Target, ribosome-binding factor A from Geobacter metallireducens: MYKRSDKVAEAIHELVSGLLVKGLKDPRIGFVTITGVKVSDDIRHATIYYTVMGSDEAKKSTLHGLNSSVGFIRKEVSKELRLRFAPELIFKYDESIEYGNRIDQLLKEIGSEEGGND

Starting design, a 65-residue minibinder: QDDEVDEMIEIAEETIKKLKKLIKRLDKRAEEGEANEEERRIFRILQRILKDIERDERRYLARQQ

Modelled complex:
């Protein structure tokens, strides 16, 4: 037994990742990776977590491109999953790499780089 | 225009290299019992993210052929 919302989340993850790789043809969208999708129990809302490779400018530009593409993406999701109602899509930047980078800075400060046999 | 594609690939490869190094450091901390629960959680998340990035890069390169 598995939740329908979890199956929908997995399907959205795969579909959106594929659309991004094909290029949504919006030049504002940089190299984006979808890191997770959470779908509400009633399948009315989907939060799509993503990360962007590059500068802070690339992050901002990508958010604008993703937001302008939401309508197209919602339509593709509804069509491919045969949903009666297209869920509202919200793109949220995934902060996990930034948190990991703070940990990396700490590791560099303790000087274990060459001797990384710990 | 083609410069943008090359730049994306270079950025992706640099990010993969740095992320692998970060994951290796976090893995060592977990093995040594130094990592708290949140650090172990971030390690697993970053491993997933690395796999996703590598898959996306391979898909992108495959479509260029």
């Amino acid at each position: 037994m598995y939740k329908r919302s979890d199956k929908v989340a997995e399907a959205i993850h795969e579909l959106v990742s594929g659309l991004l790789v094909k290029g949504l043809k919006d030049p504002r969208i940089g190299f984006v990776t979808i890191t997770g999708v959470k779908v509400s129990d009633d399948i009315r809302h989907a939060t799509i977590y993503y990360t962007v490779m590059g500068s802070d400018e690339a992050k901002k530009s990508t958010l604008h491109g993703l937001n302008s593409s939401v309508g197209f993406i919602r339509k593709e999701v509804s069509k491919e999953l045969r949903l009666r109602f297209a869920p509202e899509l919200i793109f949220k930047y995934d902060e996990s790499i930034e948190y990991g980078n703070r940990i990396d800075q700490l590791l560099k400060e303790i000087g274990s780089e060459e001797g990384g046999n710990d | 225009q083609d410069d943008e594609v090359d730049e994306m690939i270079e950025i992706a490869e640099e990010t993969i290299k740095k992320l692998k190094k970060l994951i290796k450091r976090l893995d060592k901390r977990a093995e040594e019992g130094e990592a708290n629960e949140e650090e172990r959680r971030i390690f697993r998340i970053l491993q997933r993210i690395l796999k996703d990035i590598e898959r996306d890069e391979r898909r992108y390169l495959a479509r260029q052929q």

The site spans a stretch of target strand (V32 to T35), loop residues F31 and M53, and helical surfaces around V21 and from S96 to K108. The binder lays two helices across it. In the starting design, helix 1 runs from target F31 and M53 toward D104 and L107, and helix 2 returns from target Y99 past I97 and the strand to F31 and V21.

All structures and binding effects here are computed predictions, not laboratory measurements. Each mutant is made from the running best, initially the starting design, and compared with it. Edits always refer to binder residues.

## Mutant 1: A12M, L46T, E57V

Together, A12M, L46T and E57V are predicted to impair binding. In the running best, A12 on helix 1 and E57 on helix 2 both touch target F31, while L46 on helix 2 rests on target S96 and I97. The mutant cannot be placed reliably, so its contacts are unknown. Crowding at F31 or weaker packing at I97 could be responsible, but the edits are not separated.

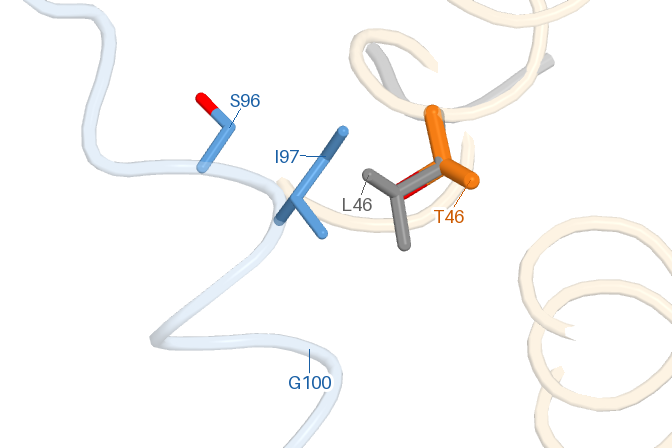
L46T near target S96, I97 and G100, with the mutant laid onto the earlier pose; close-ups show the old side chain in gray, the new one in orange and target residues in blue. Here and below, any dashes link polar atoms that lie close in one sampled model; the text goes by what most predictions agree on, which may be fewer bonds.

## Mutant 2: I49K

I49K reduces predicted binding. The isoleucine, midway along helix 2, packs against target T35 and I97, and with lysine the binding position becomes uncertain. A charged amine is probably costly to bury where a branched hydrocarbon sat.

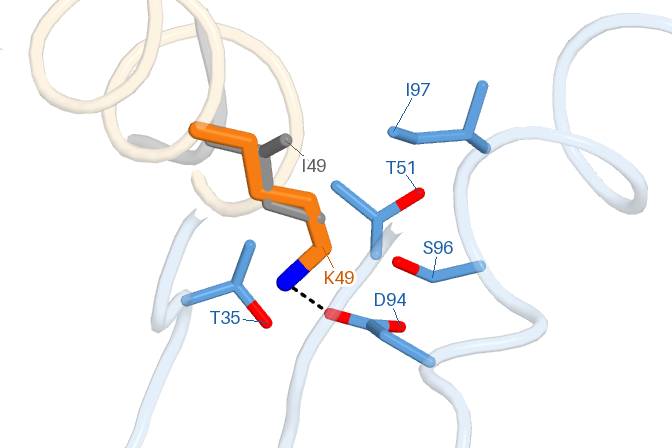
I49K with target T35, T51, D94, S96 and I97.

## Mutant 3: L22M, R25Y, E39N

The predicted effect of L22M, R25Y and E39N is negative. On helix 1, L22 lies against target G100 and D104, and R25 forms salt bridges with target D104 and E113, although it sits near the like-charged K108. E39 on helix 2 only grazes target I103. No dependable model of the complex emerges. Tyrosine cannot make those salt bridges, which may matter, but any of the three edits could contribute.

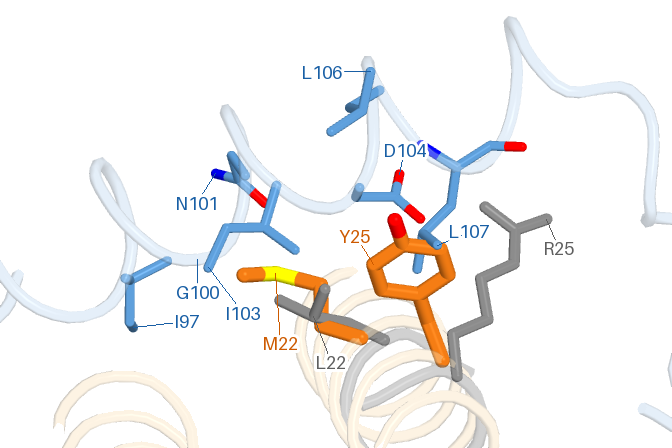
L22M and R25Y laid onto the earlier pose, among target residues including G100, D104 and L107.

## Mutant 4: L46S

L46S is predicted to impair binding. Leucine covers target S96 and I97, whereas the serine mutant has no well-defined placement. A small polar side chain would leave the hydrophobic I97 with little to pack against.

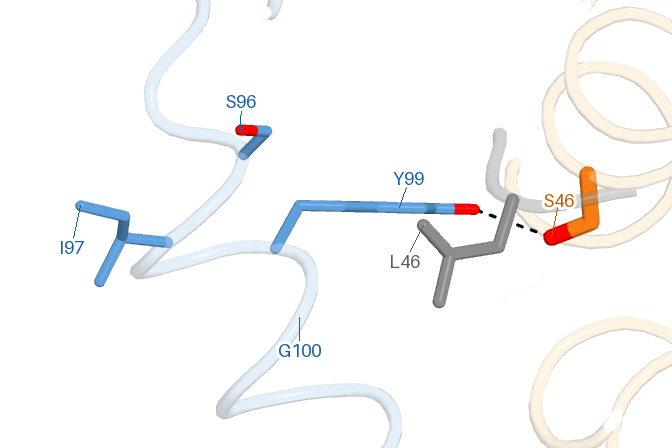
L46S with target S96, I97, Y99 and G100.

## Mutant 5: L46K

With L46K, predicted binding is reduced, and the way the binder docks is again unresolved. Lysine has the length that serine lacks, but it brings a charge to leucine's place on target S96 and I97. Reach alone does not appear to be enough here.

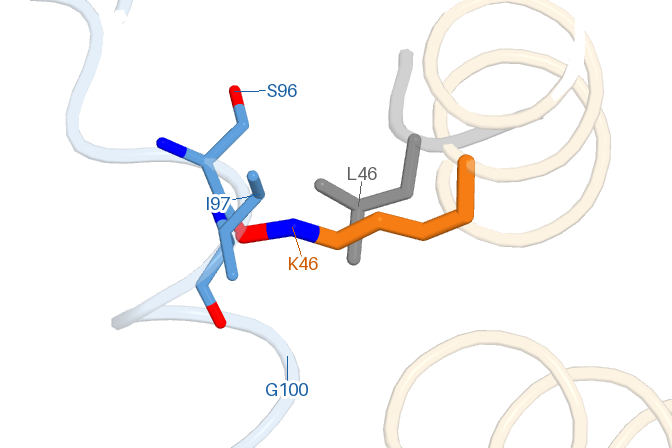
L46K beside target S96, I97 and G100.

## Mutant 6: I11A, K18L, R29F

I11A, K18L and R29F, all on helix 1, are together predicted to improve binding. Alanine at 11 keeps isoleucine's contact with target M53. K18 has no consistent partner, while L18 brushes target N101. F29 meets target L107 as R29 does, now with a nonpolar ring that should suit leucine well. Binder R25 also gains packing against target D104. No single edit can take the credit, and all three carry forward in the new running best.

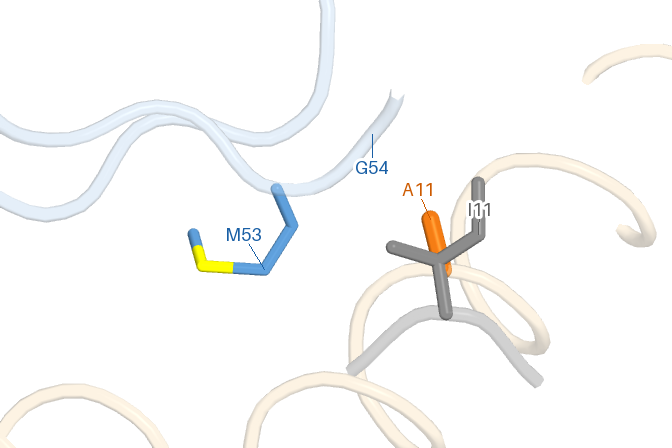
I11A next to target M53 and G54.

## Mutant 7: E4K

The predicted effect of E4K is positive. Neither side chain makes a lasting target contact from this position near the start of helix 1, so the contacts do not explain the gain. E4K joins the running best.

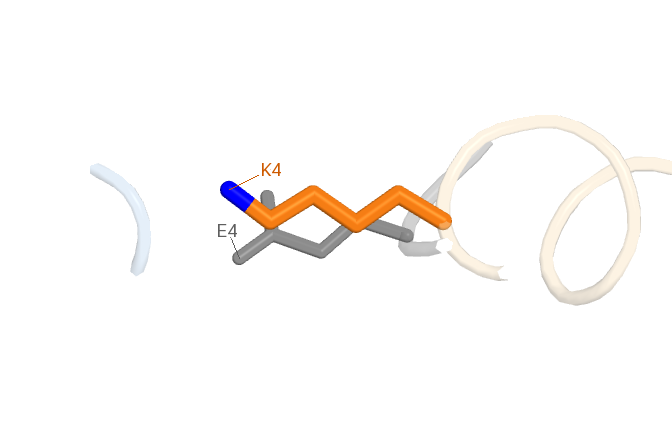
E4K, with no target residue close enough to be drawn.

## Mutant 8: I45T

I45T leaves predicted binding essentially unchanged. Isoleucine and threonine both just skim target S96 from helix 2, which suggests that this position is peripheral enough to accept a polar group. The running best keeps I45.

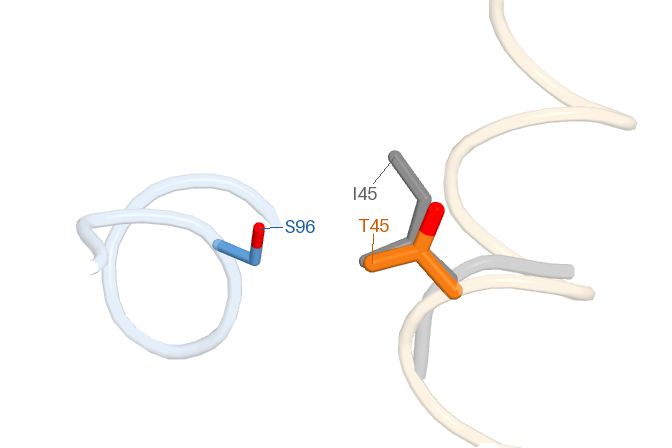
I45T near target S96.

## Mutant 9: L22I

Predicted binding is improved by L22I. Both isomers pack against target G100, N101 and D104, and elsewhere a salt bridge between binder R59 and target E14 disappears. Isoleucine may fit the helix surface at G100 more closely, though the contacts give no clear reason for the gain. The edit is kept.

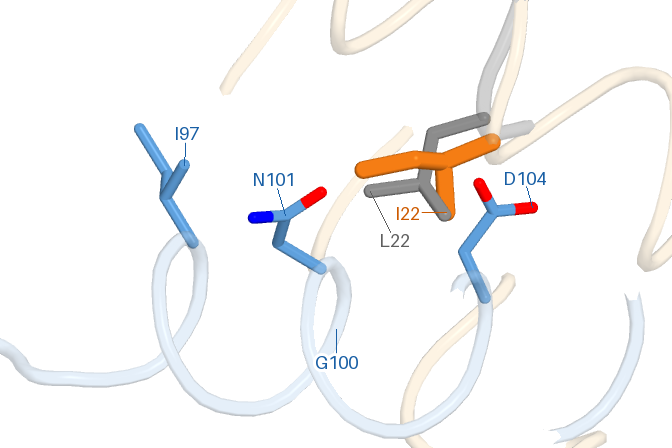
L22I with target I97, G100, N101 and D104.

## Mutant 10: D56E

D56E is predicted to impair binding severely. D56 on helix 2 packs against target F31 and hydrogen-bonds to target T33, but the glutamate mutant has no trustworthy bound arrangement. Since the charge is the same, geometry is the likely cause: an extra methylene could push the carboxylate past its partner.

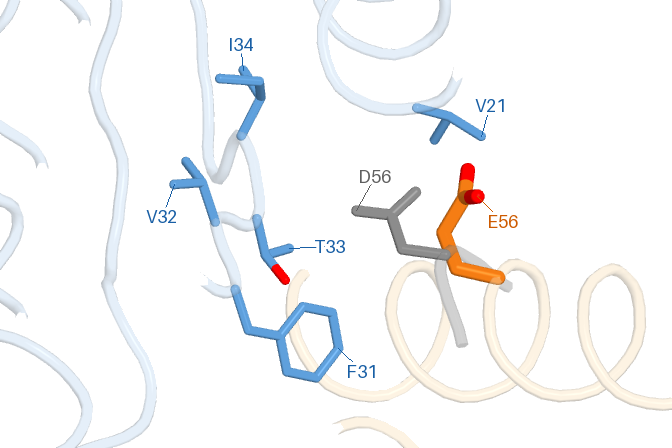
D56E with target V21 and F31 through I34.

## Mutant 11: L26Q

L26Q has a strongly negative predicted effect. L26 on helix 1 touches target I103 and L107 only lightly, and with glutamine the complex cannot be modelled with confidence. Such light contact hardly explains so large a loss. Leucine may also help hold the binder's helices together, a job for which a polar amide is poorly suited.

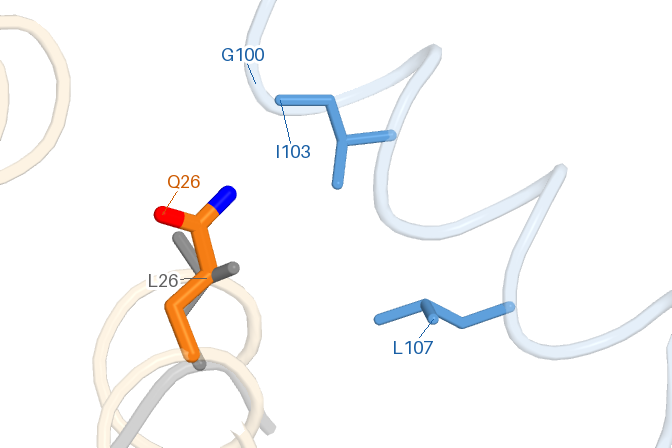
L26Q near target G100, I103 and L107.

## Mutant 12: L46F

Predicted binding is reduced with L46F. Phenylalanine retains leucine's contacts with target S96 and I97 and also reaches G100. However, binder I22 loses target G100, and binder I42 loses target S96. The ring seems to make room at its neighbours' expense, so this position appears to need the right size as well as nonpolar character.

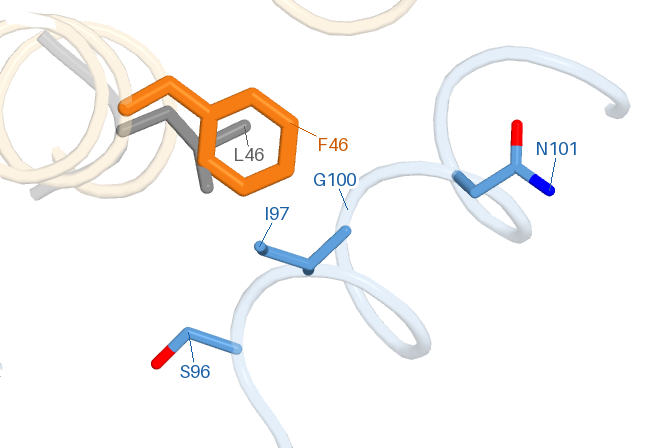
L46F with target S96, I97, G100 and N101.

## Mutant 13: A12P

A12P sharply reduces predicted binding. Alanine presents its methyl group to target F31, while the proline mutant settles into no clear binding mode. Proline lacks the backbone NH that a helix uses for hydrogen bonding, and it probably distorts helix 1 at a point of close approach.

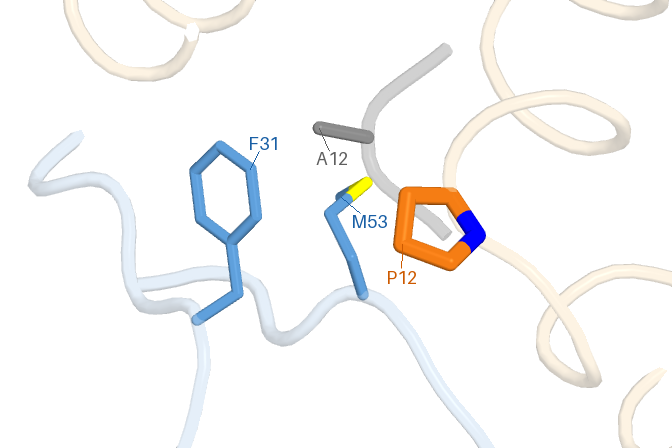
A12P beside target F31 and M53.

## Mutant 14: D56K

The predicted effect of D56K is strongly negative. Nothing reliable can be said about what replaces aspartate's contacts with target F31 and T33. Lysine is longer, oppositely charged and unable to accept a hydrogen bond. Taken with D56E, this points to a need for a short acceptor here.

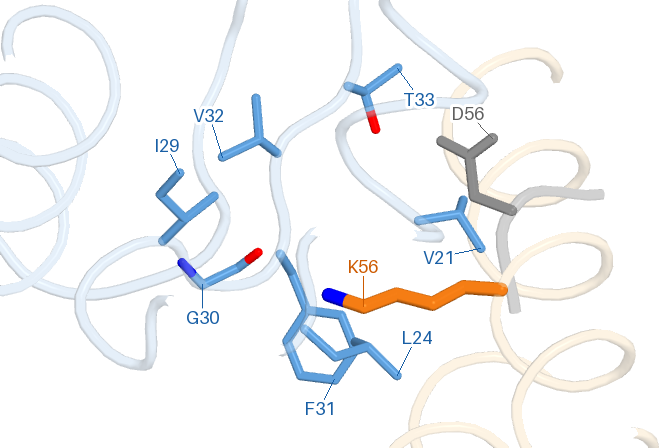
D56K among target residues including V21, F31 and T33.

## Mutant 15: A12E

A12E is predicted to impair binding greatly. Glutamate still touches target F31, as alanine does, and extends to target M53. Both are hydrophobic, so the added contact probably comes at the cost of stripping water from a carboxylate with nothing to offset its charge.

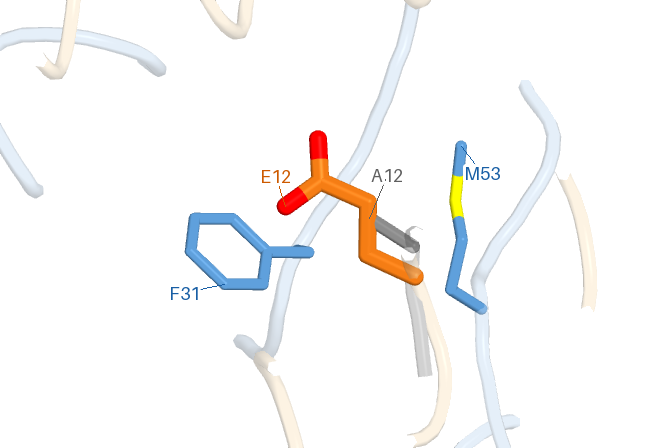
A12E with target F31 and M53.

## Mutant 16: L18R

Predicted binding is about the same with L18R. In the running best, L18 packs against target N101, and arginine hydrogen-bonds to that residue instead. The two ways of meeting its amide appear to be of similar value. L18 stays.

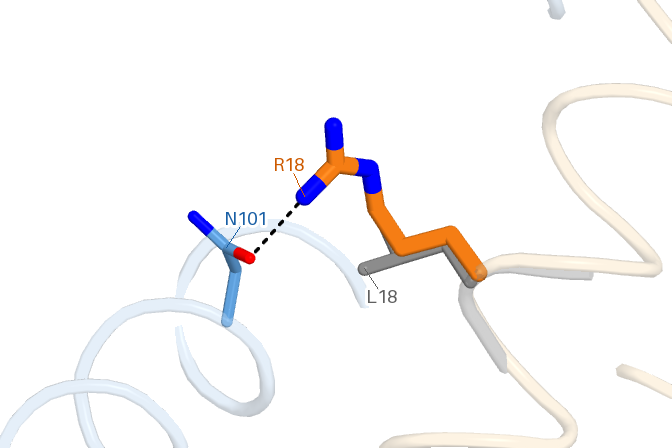
L18R next to target N101.

## Mutant 17: K28R

K28R makes no appreciable difference to predicted binding. The edit preserves the positive charge at a helix 1 position where neither residue holds a target contact. It is not carried forward.

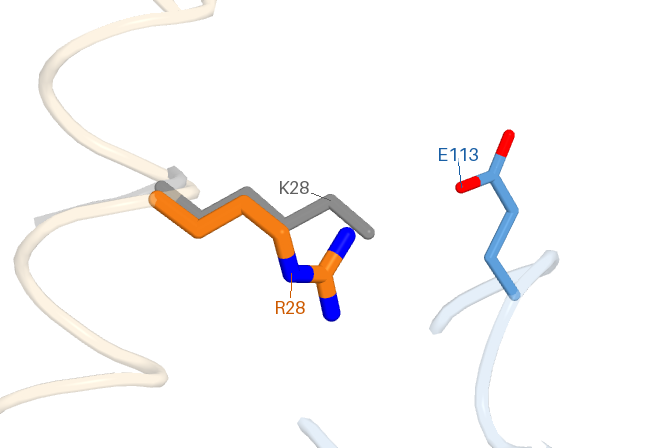
K28R with target E113.

## Mutant 18: L46R

With L46R, predicted binding is greatly reduced. Leucine's packing on target S96 and I97 gives way to a model too uncertain to read. Arginine combines bulk and charge, both of which look unwelcome here after L46F and L46K.

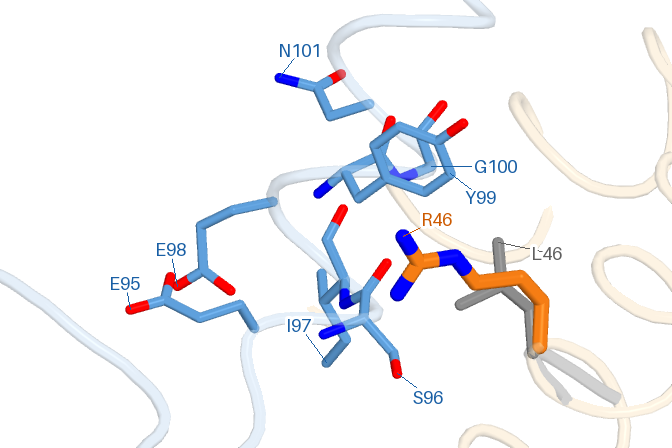
L46R laid onto the earlier pose, with target E95 through N101.

## Mutant 19: D52L

D52L is predicted to improve binding. D52 on helix 2 makes only glancing contact with target T33, I34 and T35, whereas leucine packs against T35. In addition, binder R48 gains a hydrogen bond to the backbone of target T35, and binder R55 gains a salt bridge with target E14. Leucine probably covers the strand better, and removing the acid may free these nearby arginines to engage the target. The edit enters the running best.

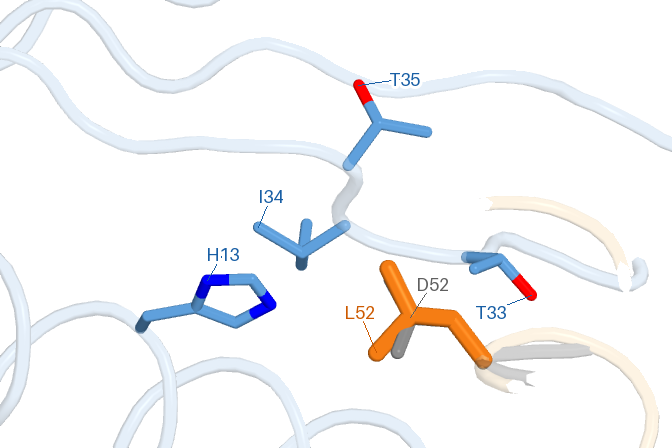
D52L with target H13, T33, I34 and T35.

## The resulting design

The best design overall is mutant 19, which carries E4K, I11A, K18L, L22I, R29F and D52L: QDDKVDEMIEAAEETIKLLKKIIKRLDKFAEEGEANEEERRIFRILQRILKLIERDERRYLARQQ

Its predicted binding is much better than that of the starting design, and its interface is modelled with confidence. In this model, binder K4 hydrogen-bonds to the backbone of target P27, a contact not seen when the edit is first made.

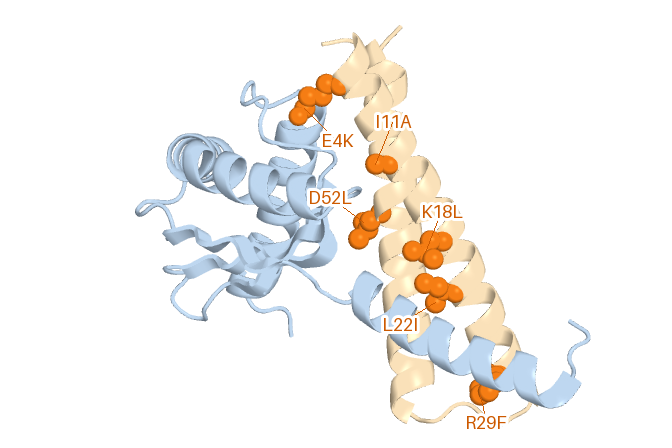
The whole final complex, with the target in pale blue, the binder in pale orange and side chains that differ from the start as orange spheres.

## What this target wants

The predictions favor aliphatic side chains over target I97 and T35: leucine at binder position 46, isoleucine at 49 and leucine at 52. Position 46 fares worse with a small polar, charged or aromatic replacement, and 49 fares worse with lysine. Around target F31, they favor a small nonpolar A12 and a short D56 that hydrogen-bonds to target T33. Avoid proline or glutamate at 12, and longer side chains at 56, even an acidic one.

Along the target helix from G100 to L107, the predictions favor isoleucine over leucine at binder 22, and leucine over glutamine at 26. A11, L18 and F29 are supported only as a group. Binder R25, R48 and R55 supply polar contacts to target D104, the T35 backbone and E14, and binder Y60 and R63 rest on target V21, though none of these is tested alone. Lysine is preferred to glutamate at binder 4 for unclear reasons, while 18, 28 and 45 tolerate L18R, K28R and I45T. An added contact is no guarantee of better predicted binding when it crowds neighbouring residues or puts charge on a hydrophobic surface.